Nanobody variants against an ADP-ribosyl-(dinitrogen reductase) hydrolase

The target is ADP-ribosyl-(dinitrogen reductase) hydrolase from Pseudomonadota: MALVISTKIMAKLKDKHCVTKTEVLQCFSNINGEFLIDSREEHQTDPPSQWFIAETDQGRKLKVVFVFKDGDFFLKTAYPANSTEISIYKNKAQ

The starting nanobody, numbered sequentially along its chain: QVQLQESGGGLVQPGGSLRLSCAASGFIIVFSRVNWVRQAPEKGLEWVSAIDGDGGETYYKDSVKGRFTVSRDNAKNTLYLQMNSLKPEDAAQYYCAKTQSGDGRNYYYRGQGTQVTVSS

Co-folded model of the target and the binder:
Amino acid sequence: MALVISTKIMAKLKDKHCVTKTEVLQCFSNINGEFLIDSREEHQTDPPSQWFIAETDQGRKLKVVFVFKDGDFFLKTAYPANSTEISIYKNKAQ
Amino acid sequence: QVQLQESGGGLVQPGGSLRLSCAASGFIIVFSRVNWVRQAPEKGLEWVSAIDGDGGETYYKDSVKGRFTVSRDNAKNTLYLQMNSLKPEDAAQYYCAKTQSGDGRNYYYRGQGTQVTVSS
């Protein structure tokens, strides 16, 4: 069981979102709620994408999106959550 | 809910060994920094060891280096403390513990602990 981040995803986190691997790990450590399945469009991948919102140790709120496959977490993206996403997570997963 | 449950304590002679277990639920142990701490009757809470999330880098109090080994089984969501060459000074109630950040607060979680007694 590990967090798997491809070279492509790592570059996107750094260049597009200004998010570090350390911040993503902190979010997994600080989760207070369930993982939600991304049910938008019902164009589900197999396995489906899942997401949550949590804080880094410095209080930065990130939305983290991953696929759980074969016992591992494959990161798809992570970025600062907006107020709508935070409200949805609070209502559905907390 | 974050929960931690320690087990594996007992009575051992000086120089003996014990393996403590810490079963975790409500969080994923491989992504978290988790600590072993202990409390002896005449002392406050004392940090013993830690393992970091992800790569699993380990840290030890100087007095236990070379004698104690922290490890984890990610599939079982369980942390271990292998204690070798036990000394009377190691006798204590042992806890696994984590800090979690959220909602502008820091939360401290630990279990009920497990007793380690070292006597001749």
């Amino acid at each position: 069981m590990a967090l798997v981040i491809s070279t492509k995803i790592m570059a996107k986190l750094k260049d597009k979102h200004c998010v570090t691997k350390t911040e993503v790990l902190q979010c997994f450590s600080n989760i207070n709620g369930e993982f939600l399945i991304d049910s938008r469009e019902e164009h589900q991948t197999d396995p489906p994408s899942q997401w949550f919102i949590a804080e880094t140790d410095q209080g930065r709120k990130l939305k983290v999106v991953f696929v759980f496959k074969d016992g591992d977490f494959f990161l798809k993206t992570a970025y600062p959550a907006n107020s709508t996403e935070i409200s949805i997570y609070k209502n559905k997963a907390q | 809910q974050v929960q931690l449950q320690e087990s594996g304590g007992g009575l051992v002679q000086p120089g003996g060994s014990l393996r403590l277990s810490c079963a975790a639920s409500g969080f994923i142990i491989v992504f978290s920094r988790v600590n072993w701490v202990r409390q002896a009757p005449e002392k406050g809470l004392e940090w013993v060891s830690a393992i970091d999330g992800d790569g699993g880098e380990t840290y030890y109090k100087d007095s236990v280096k070379g004698r104690f080994t922290v490890s984890r089984d990610n599939a079982k969501n369980t942390l271990y403390l292998q204690m070798n060459s036990l000394k009377p000074e190691d006798a204590a109630q042992y806890y696994c513990a984590k800090t979690q950040s959220g909602d502008g607060r820091n939360y401290y979680y630990r279990g009920q602990g497990t007793q380690v007694t070292v006597s001749s």

Every structure and binding effect described here is computed, not measured.

1. Binder Thr99 in CDR3 only grazes target Asn30. If the starting design acquires T99K, which way does binding move? Upward, the prediction says. Lys99 also just grazes Asn30, so the contacts don't explain the gain. This variant becomes the parent, the best design so far, on which the next round builds.

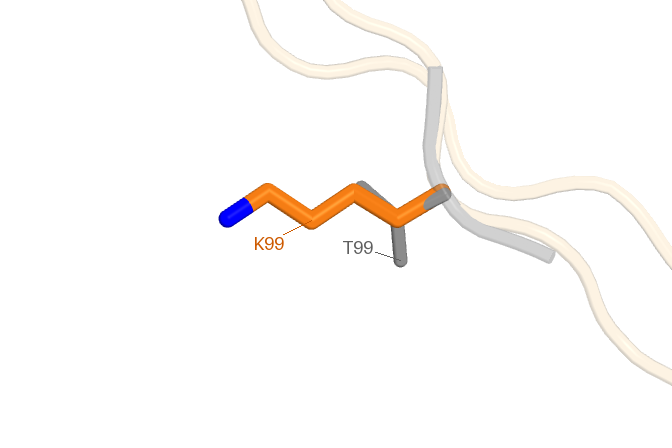
T99K with the old side chain gray and the new one orange; target residues, blue in close-ups, are too distant to appear here. Each close-up shows one of several predicted models, with close polar atoms joined by dashes; only those that persist from model to model count as bonds in the text.

2. Binder Phe31 rests against target Ala2, Leu3, Phe28 and Phe73, while the backbones of binder Ser101 and Asp103 hydrogen-bond to target Asn30 and Glu55, respectively. What is the effect of F31M+S101R+D103Y? Very favourable: predicted binding improves greatly, making this the parent. Arg101 adds a salt bridge to Glu55 and contact with target Asp57, Tyr103 leans on and hydrogen-bonds to target Asn32, and Met31 loses Ala2. Trading negative charge for positive near Glu55 probably helps, though no change is tested alone.

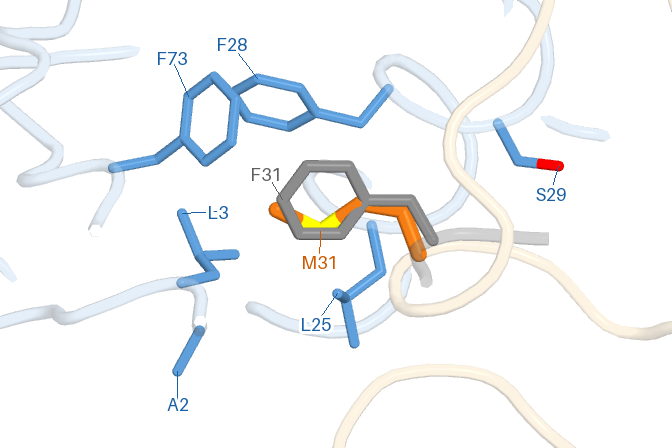
F31M among target Ala2, Leu3, Leu25, Phe28 and Phe73.

3. Binder Ser32 in CDR1 hydrogen-bonds to target Ser29. How does S32R alter the interaction? The predicted interaction is greatly diminished, and the parent stays. The nanobody cannot be placed reliably on the target, perhaps because arginine is too long for a spot that suits serine.

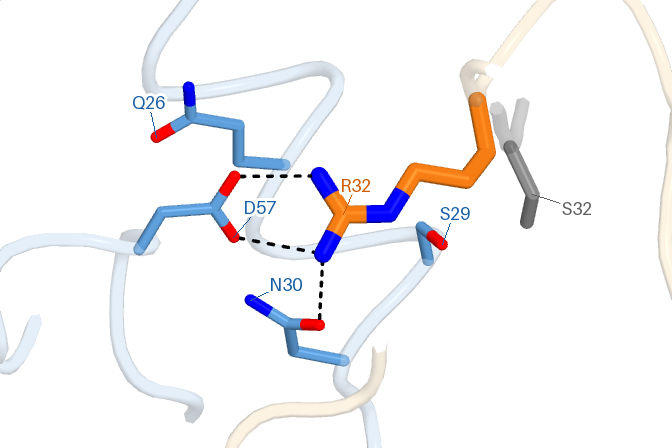
S32R near target Gln26, Ser29, Asn30 and Asp57.

4. Binder Arg101 pairs with target Glu55, and binder Tyr103 lies against target Asn32. Is it true that R101T+Y103N strengthens binding? No, computed binding gets much weaker. Both backbone hydrogen bonds survive, but the salt bridge and the Asn32 contacts vanish, suggesting that the longer side chains supply much of this loop's grip.

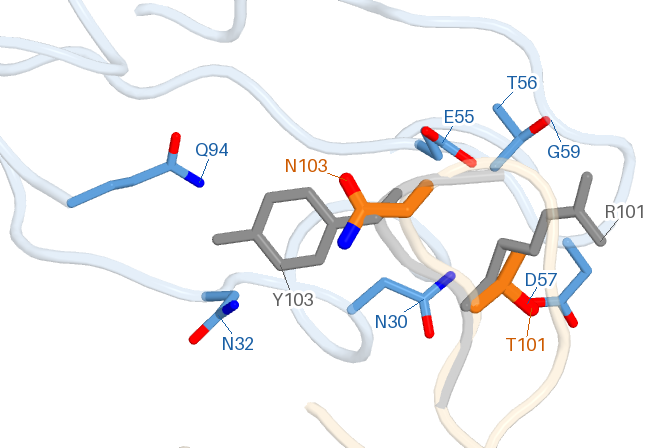
R101T+Y103N with target Asn30, Asn32, Glu55 and Asp57.

5. Binder Gln100 touches target Asn30 and hydrogen-bonds to the target backbone at Ile31, while binder Arg101 reaches target Glu55 and Asp57. Where would Q100K+R101H send binding? Far downward, according to the prediction. No trustworthy bound arrangement emerges. Mostly uncharged histidine may be a poor partner for Glu55, but either change could be responsible.

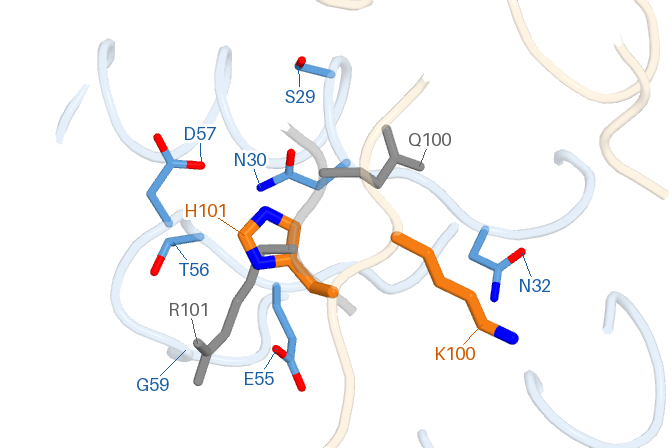
Q100K+R101H beside target Asn30, Asn32, Glu55 and Asp57.

6. Binder Gly104 in CDR3 hydrogen-bonds through its backbone to target Glu55. What does G104S do to binding? It is strongly unfavourable in the model. Serine keeps that bond, but the nanobody shifts on the target. The loop may need a backbone shape that glycine adopts more easily.

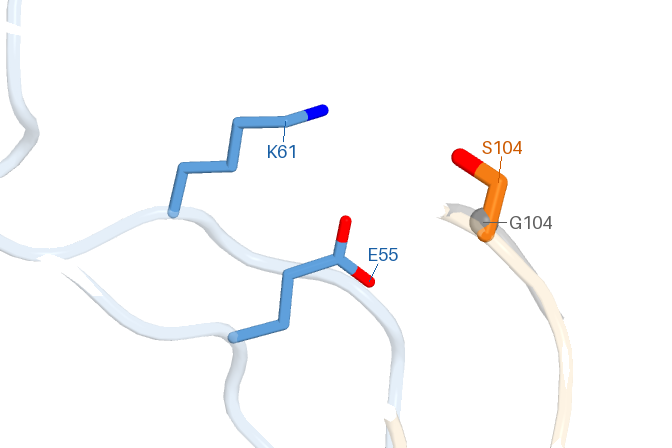
G104S near target Glu55 and Lys61.

7. Binder Gly102 makes only glancing contact with target Glu55. How does the interaction respond to G102E? It is predicted to weaken sharply, even though Glu102 gains contact and a hydrogen bond with target Asn32. An acid near Glu55, or the loss of glycine's flexibility, may cost more than those contacts return.

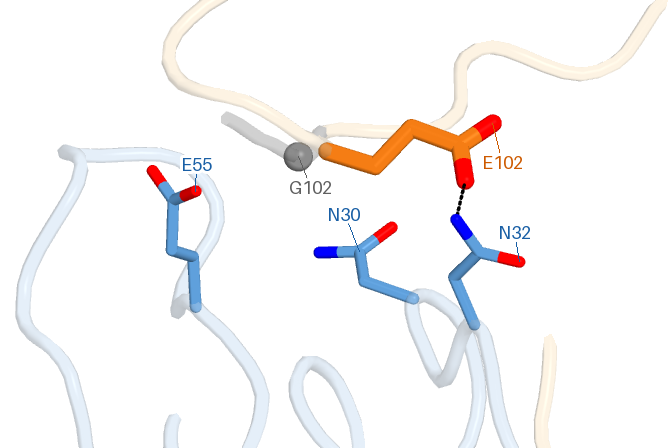
G102E with target Asn30, Asn32 and Glu55.

8. In CDR1, binder Ile29 has no lasting target contact, and binder Met31 sits against target Leu3, Phe28 and Phe73. Does I29V+M31F strengthen binding? Yes, predicted binding improves greatly, and this becomes the parent. The restored Phe31 additionally reaches target Ala2 and Leu25, while binder Ile28 moves from Phe73 to Phe28. The ring probably fills this hydrophobic patch better, although Val29, still off the interface, could contribute indirectly.

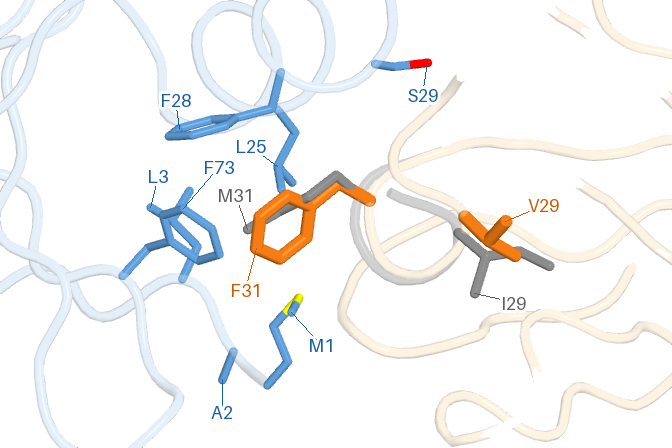
I29V+M31F with target Ala2, Leu3, Leu25, Phe28 and Phe73.

9. Binder Phe27 just brushes target Ser29. If the parent takes on F27Q, which way does binding go? Steeply down, in the prediction. Gln27 still brushes Ser29, but binder Asp54 trades its salt bridge with target Lys21 for a hydrogen bond to target Thr22. Binder Ile28 and Asn74 pick up target Phe73 and Met1, respectively. These scattered effects suggest that Phe27 supports the shape of CDR1.

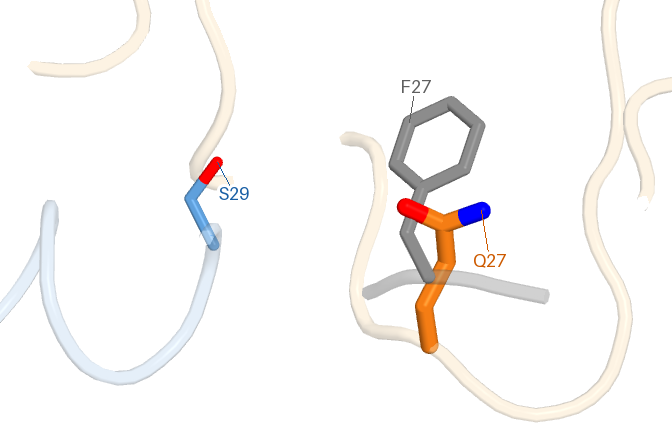
F27Q beside target Ser29.

10. Binder Asp54 in CDR2 meets target Lys21 and Leu25, binder Gln100 bonds to the target backbone at Asn30 and Ile31, and binder Gly102 skims target Glu55. What is the effect of D54I+Q100N+G102E? Very unfavourable: modelled binding suffers badly. Ile54 gives up the salt bridge and enters the hydrophobic patch, where binder Phe31 loses target Ala2 and Leu3. The shorter Asn100 loses the hydrogen bonds, and Glu102 finds no stable partner. G102E already hurts alone, so the other changes' share is uncertain.

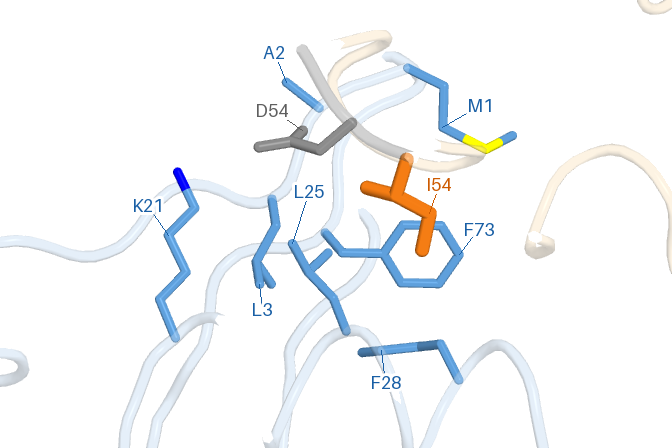
D54I among target Leu3, Lys21, Leu25, Phe28 and Phe73.

11. Binder Asp54 and Arg101 form salt bridges with target Lys21 and Glu55, respectively, and binder Gln100 holds the target backbone. How does D54K+Q100H+R101K alter the interaction? The computed interaction is much diminished. His100 keeps the backbone bonds, but Lys54 puts positive charge beside Lys21, and Lys101 fails to pair with Glu55. Hydrogen bonds from binder Ser32 and Tyr103 also disappear. Disrupted charge pairing is a likely contributor.

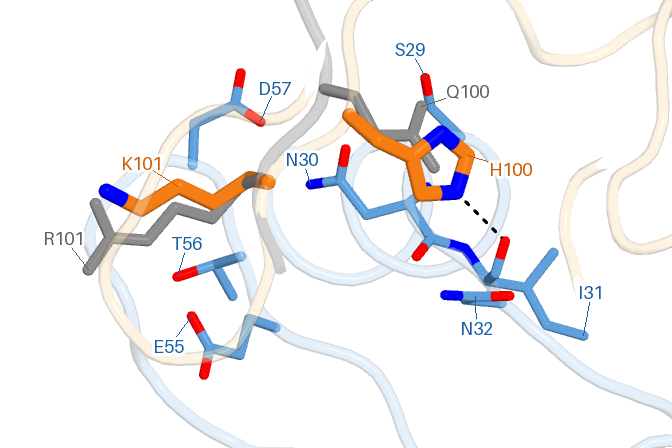
Q100H+R101K with target Asn30, Ile31, Glu55 and Asp57.

12. Binder Asp54, Gln100 and Tyr103 make polar contacts with the target's Lys21, backbone and Asn32, respectively. Is it true that D54S+Q100L+Y103L tightens binding? No, predicted binding is far weaker, and the model yields no dependable complex. Leucine side chains cannot hydrogen-bond and serine has no charge, so lost polar contacts are a plausible cause.

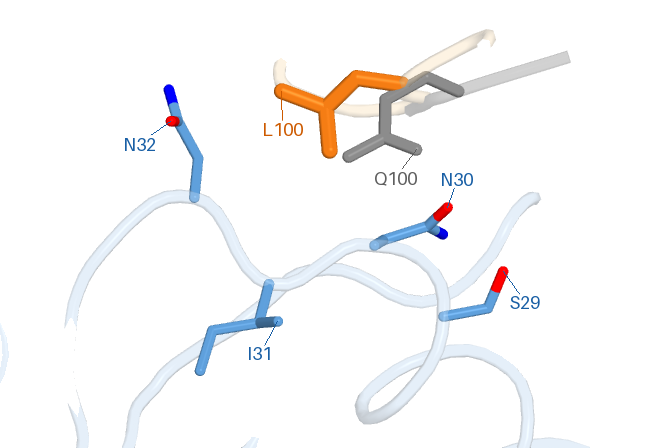
Q100L near target Ser29, Asn30, Ile31 and Asn32.

13. Binder Phe27 lightly touches target Ser29, and binder Phe31 fills the patch around target Phe28. Which way would F27Y+F31T move binding? A long way down, the model says. The nanobody's placement becomes too uncertain to read contacts from. Threonine is probably too small and polar for the patch, though tyrosine's added hydroxyl could also disturb CDR1.

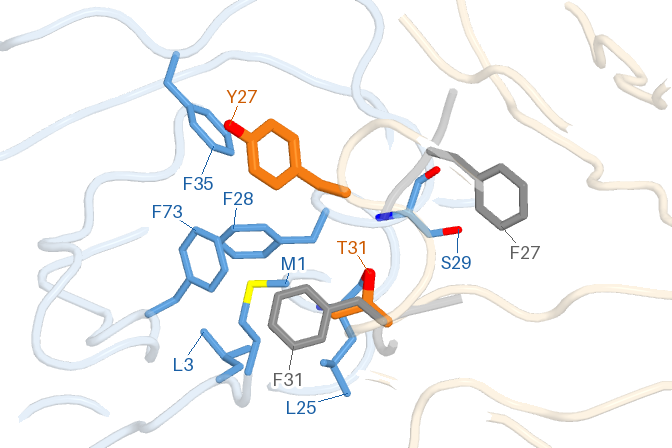
F27Y+F31T with target Leu3, Leu25, Phe28, Ser29 and Phe73.

14. Binder Ser32 bonds to target Ser29, and binder Asp54 pairs with target Lys21. What does S32Q+D54W do to binding? Predicted binding suffers heavily. Gln32 engages Ser29 more extensively, and Trp54 covers the hydrophobic patch, but the salt bridge is gone and binder Phe31 exchanges target Ala2 and Leu3 for target Phe35. As in round 10, a hydrophobic residue at binder position 54 may compete with Phe31.

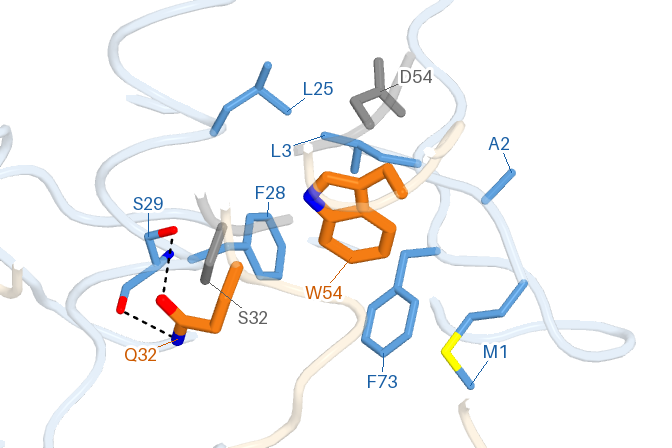
S32Q+D54W among target Ala2, Leu3, Leu25, Phe28 and Ser29.

15. Binder Ile28 rests on target Phe28, binder Tyr103 engages target Asn32 and Glu55, and binder Tyr108 has no persistent target contact. How does I28P+Y103G+Y108E affect the interaction? It is greatly diminished in the prediction. Pro28 only skims the target, while Gly103 and Glu108 make no lasting contact. The nanobody shifts and loses its salt bridge to target Lys21, possibly because proline and glycine reshape their loops.

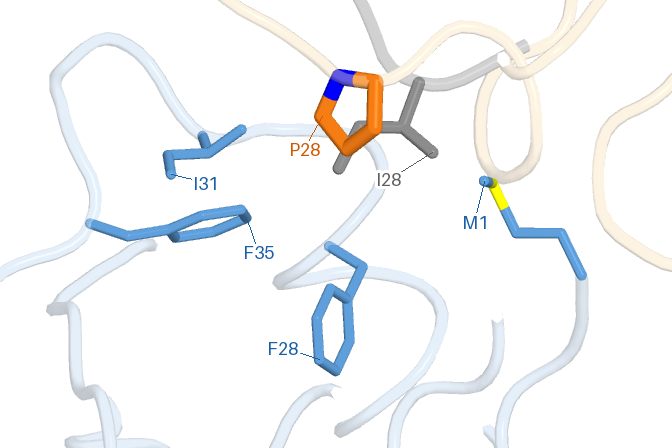
I28P near target Met1, Phe28, Ile31 and Phe35.

16. Binder Asp54 contacts target Lys21 and Leu25, and binder Tyr103 lies on target Asn32. Does D54E+Y103S strengthen binding? No, it is expected to get much weaker. Glu54 preserves both contacts, whereas Ser103 keeps only the backbone bond to target Glu55, and binder Ile28 leaves target Phe28. Losing tyrosine is the likelier cause, consistent with round 4, though the longer acid may also matter.

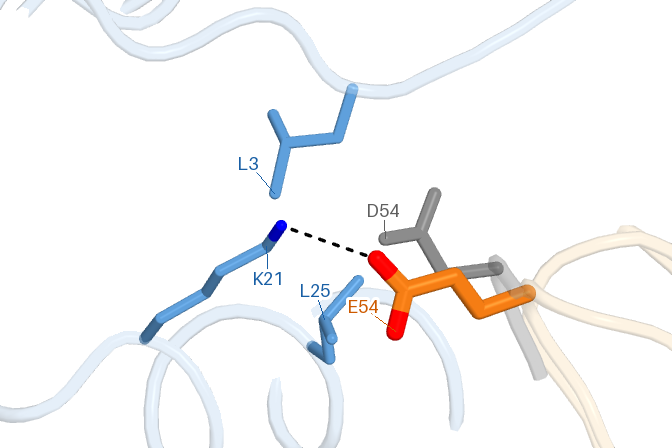
D54E beside target Leu3, Lys21 and Leu25.

The best design overall comes from round 8. It carries I29V+T99K+S101R+D103Y, has a confidently modelled interface and is predicted to bind far better than the start: QVQLQESGGGLVQPGGSLRLSCAASGFIVVFSRVNWVRQAPEKGLEWVSAIDGDGGETYYKDSVKGRFTVSRDNAKNTLYLQMNSLKPEDAAQYYCAKKQRGYGRNYYYRGQGTQVTVSS

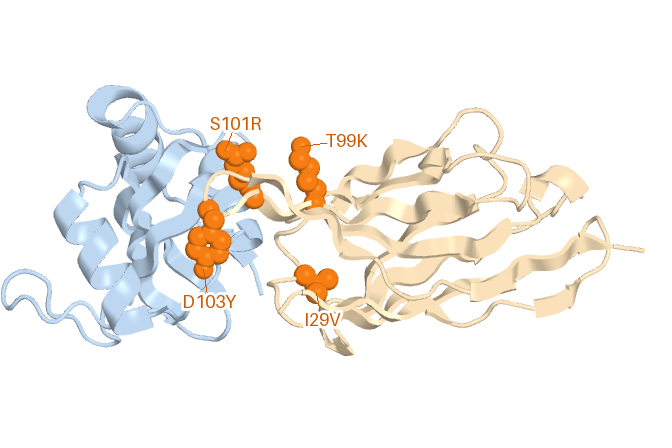
The final complex, with the target pale blue, the binder pale orange and side chains that differ from the start as orange spheres.

Against this target, the predictions favour an aromatic anchor flanked by polar contacts. Binder Phe31 covers the patch formed by target Ala2, Leu3, Leu25, Phe28 and Phe73, with hydrophobic binder Ile28 and Val30 alongside. An acid at binder position 54 complements target Lys21, and arginine at 101 complements target Glu55. Binder Ser32, Lys98, Gln100 and Tyr103 supply hydrogen bonds along the target stretch from Ser29 to Asn32.

The predictions also favour binder Phe27, Lys99, Gly102 and Gly104, despite their limited contact with the target. They argue against arginine at binder position 32 and against replacing either glycine. With less certainty, because those changes come in groups, they disfavour a hydrophobic or positive residue at 54, a small polar one at 31, and smaller or acidic substitutes for Arg101 and Tyr103.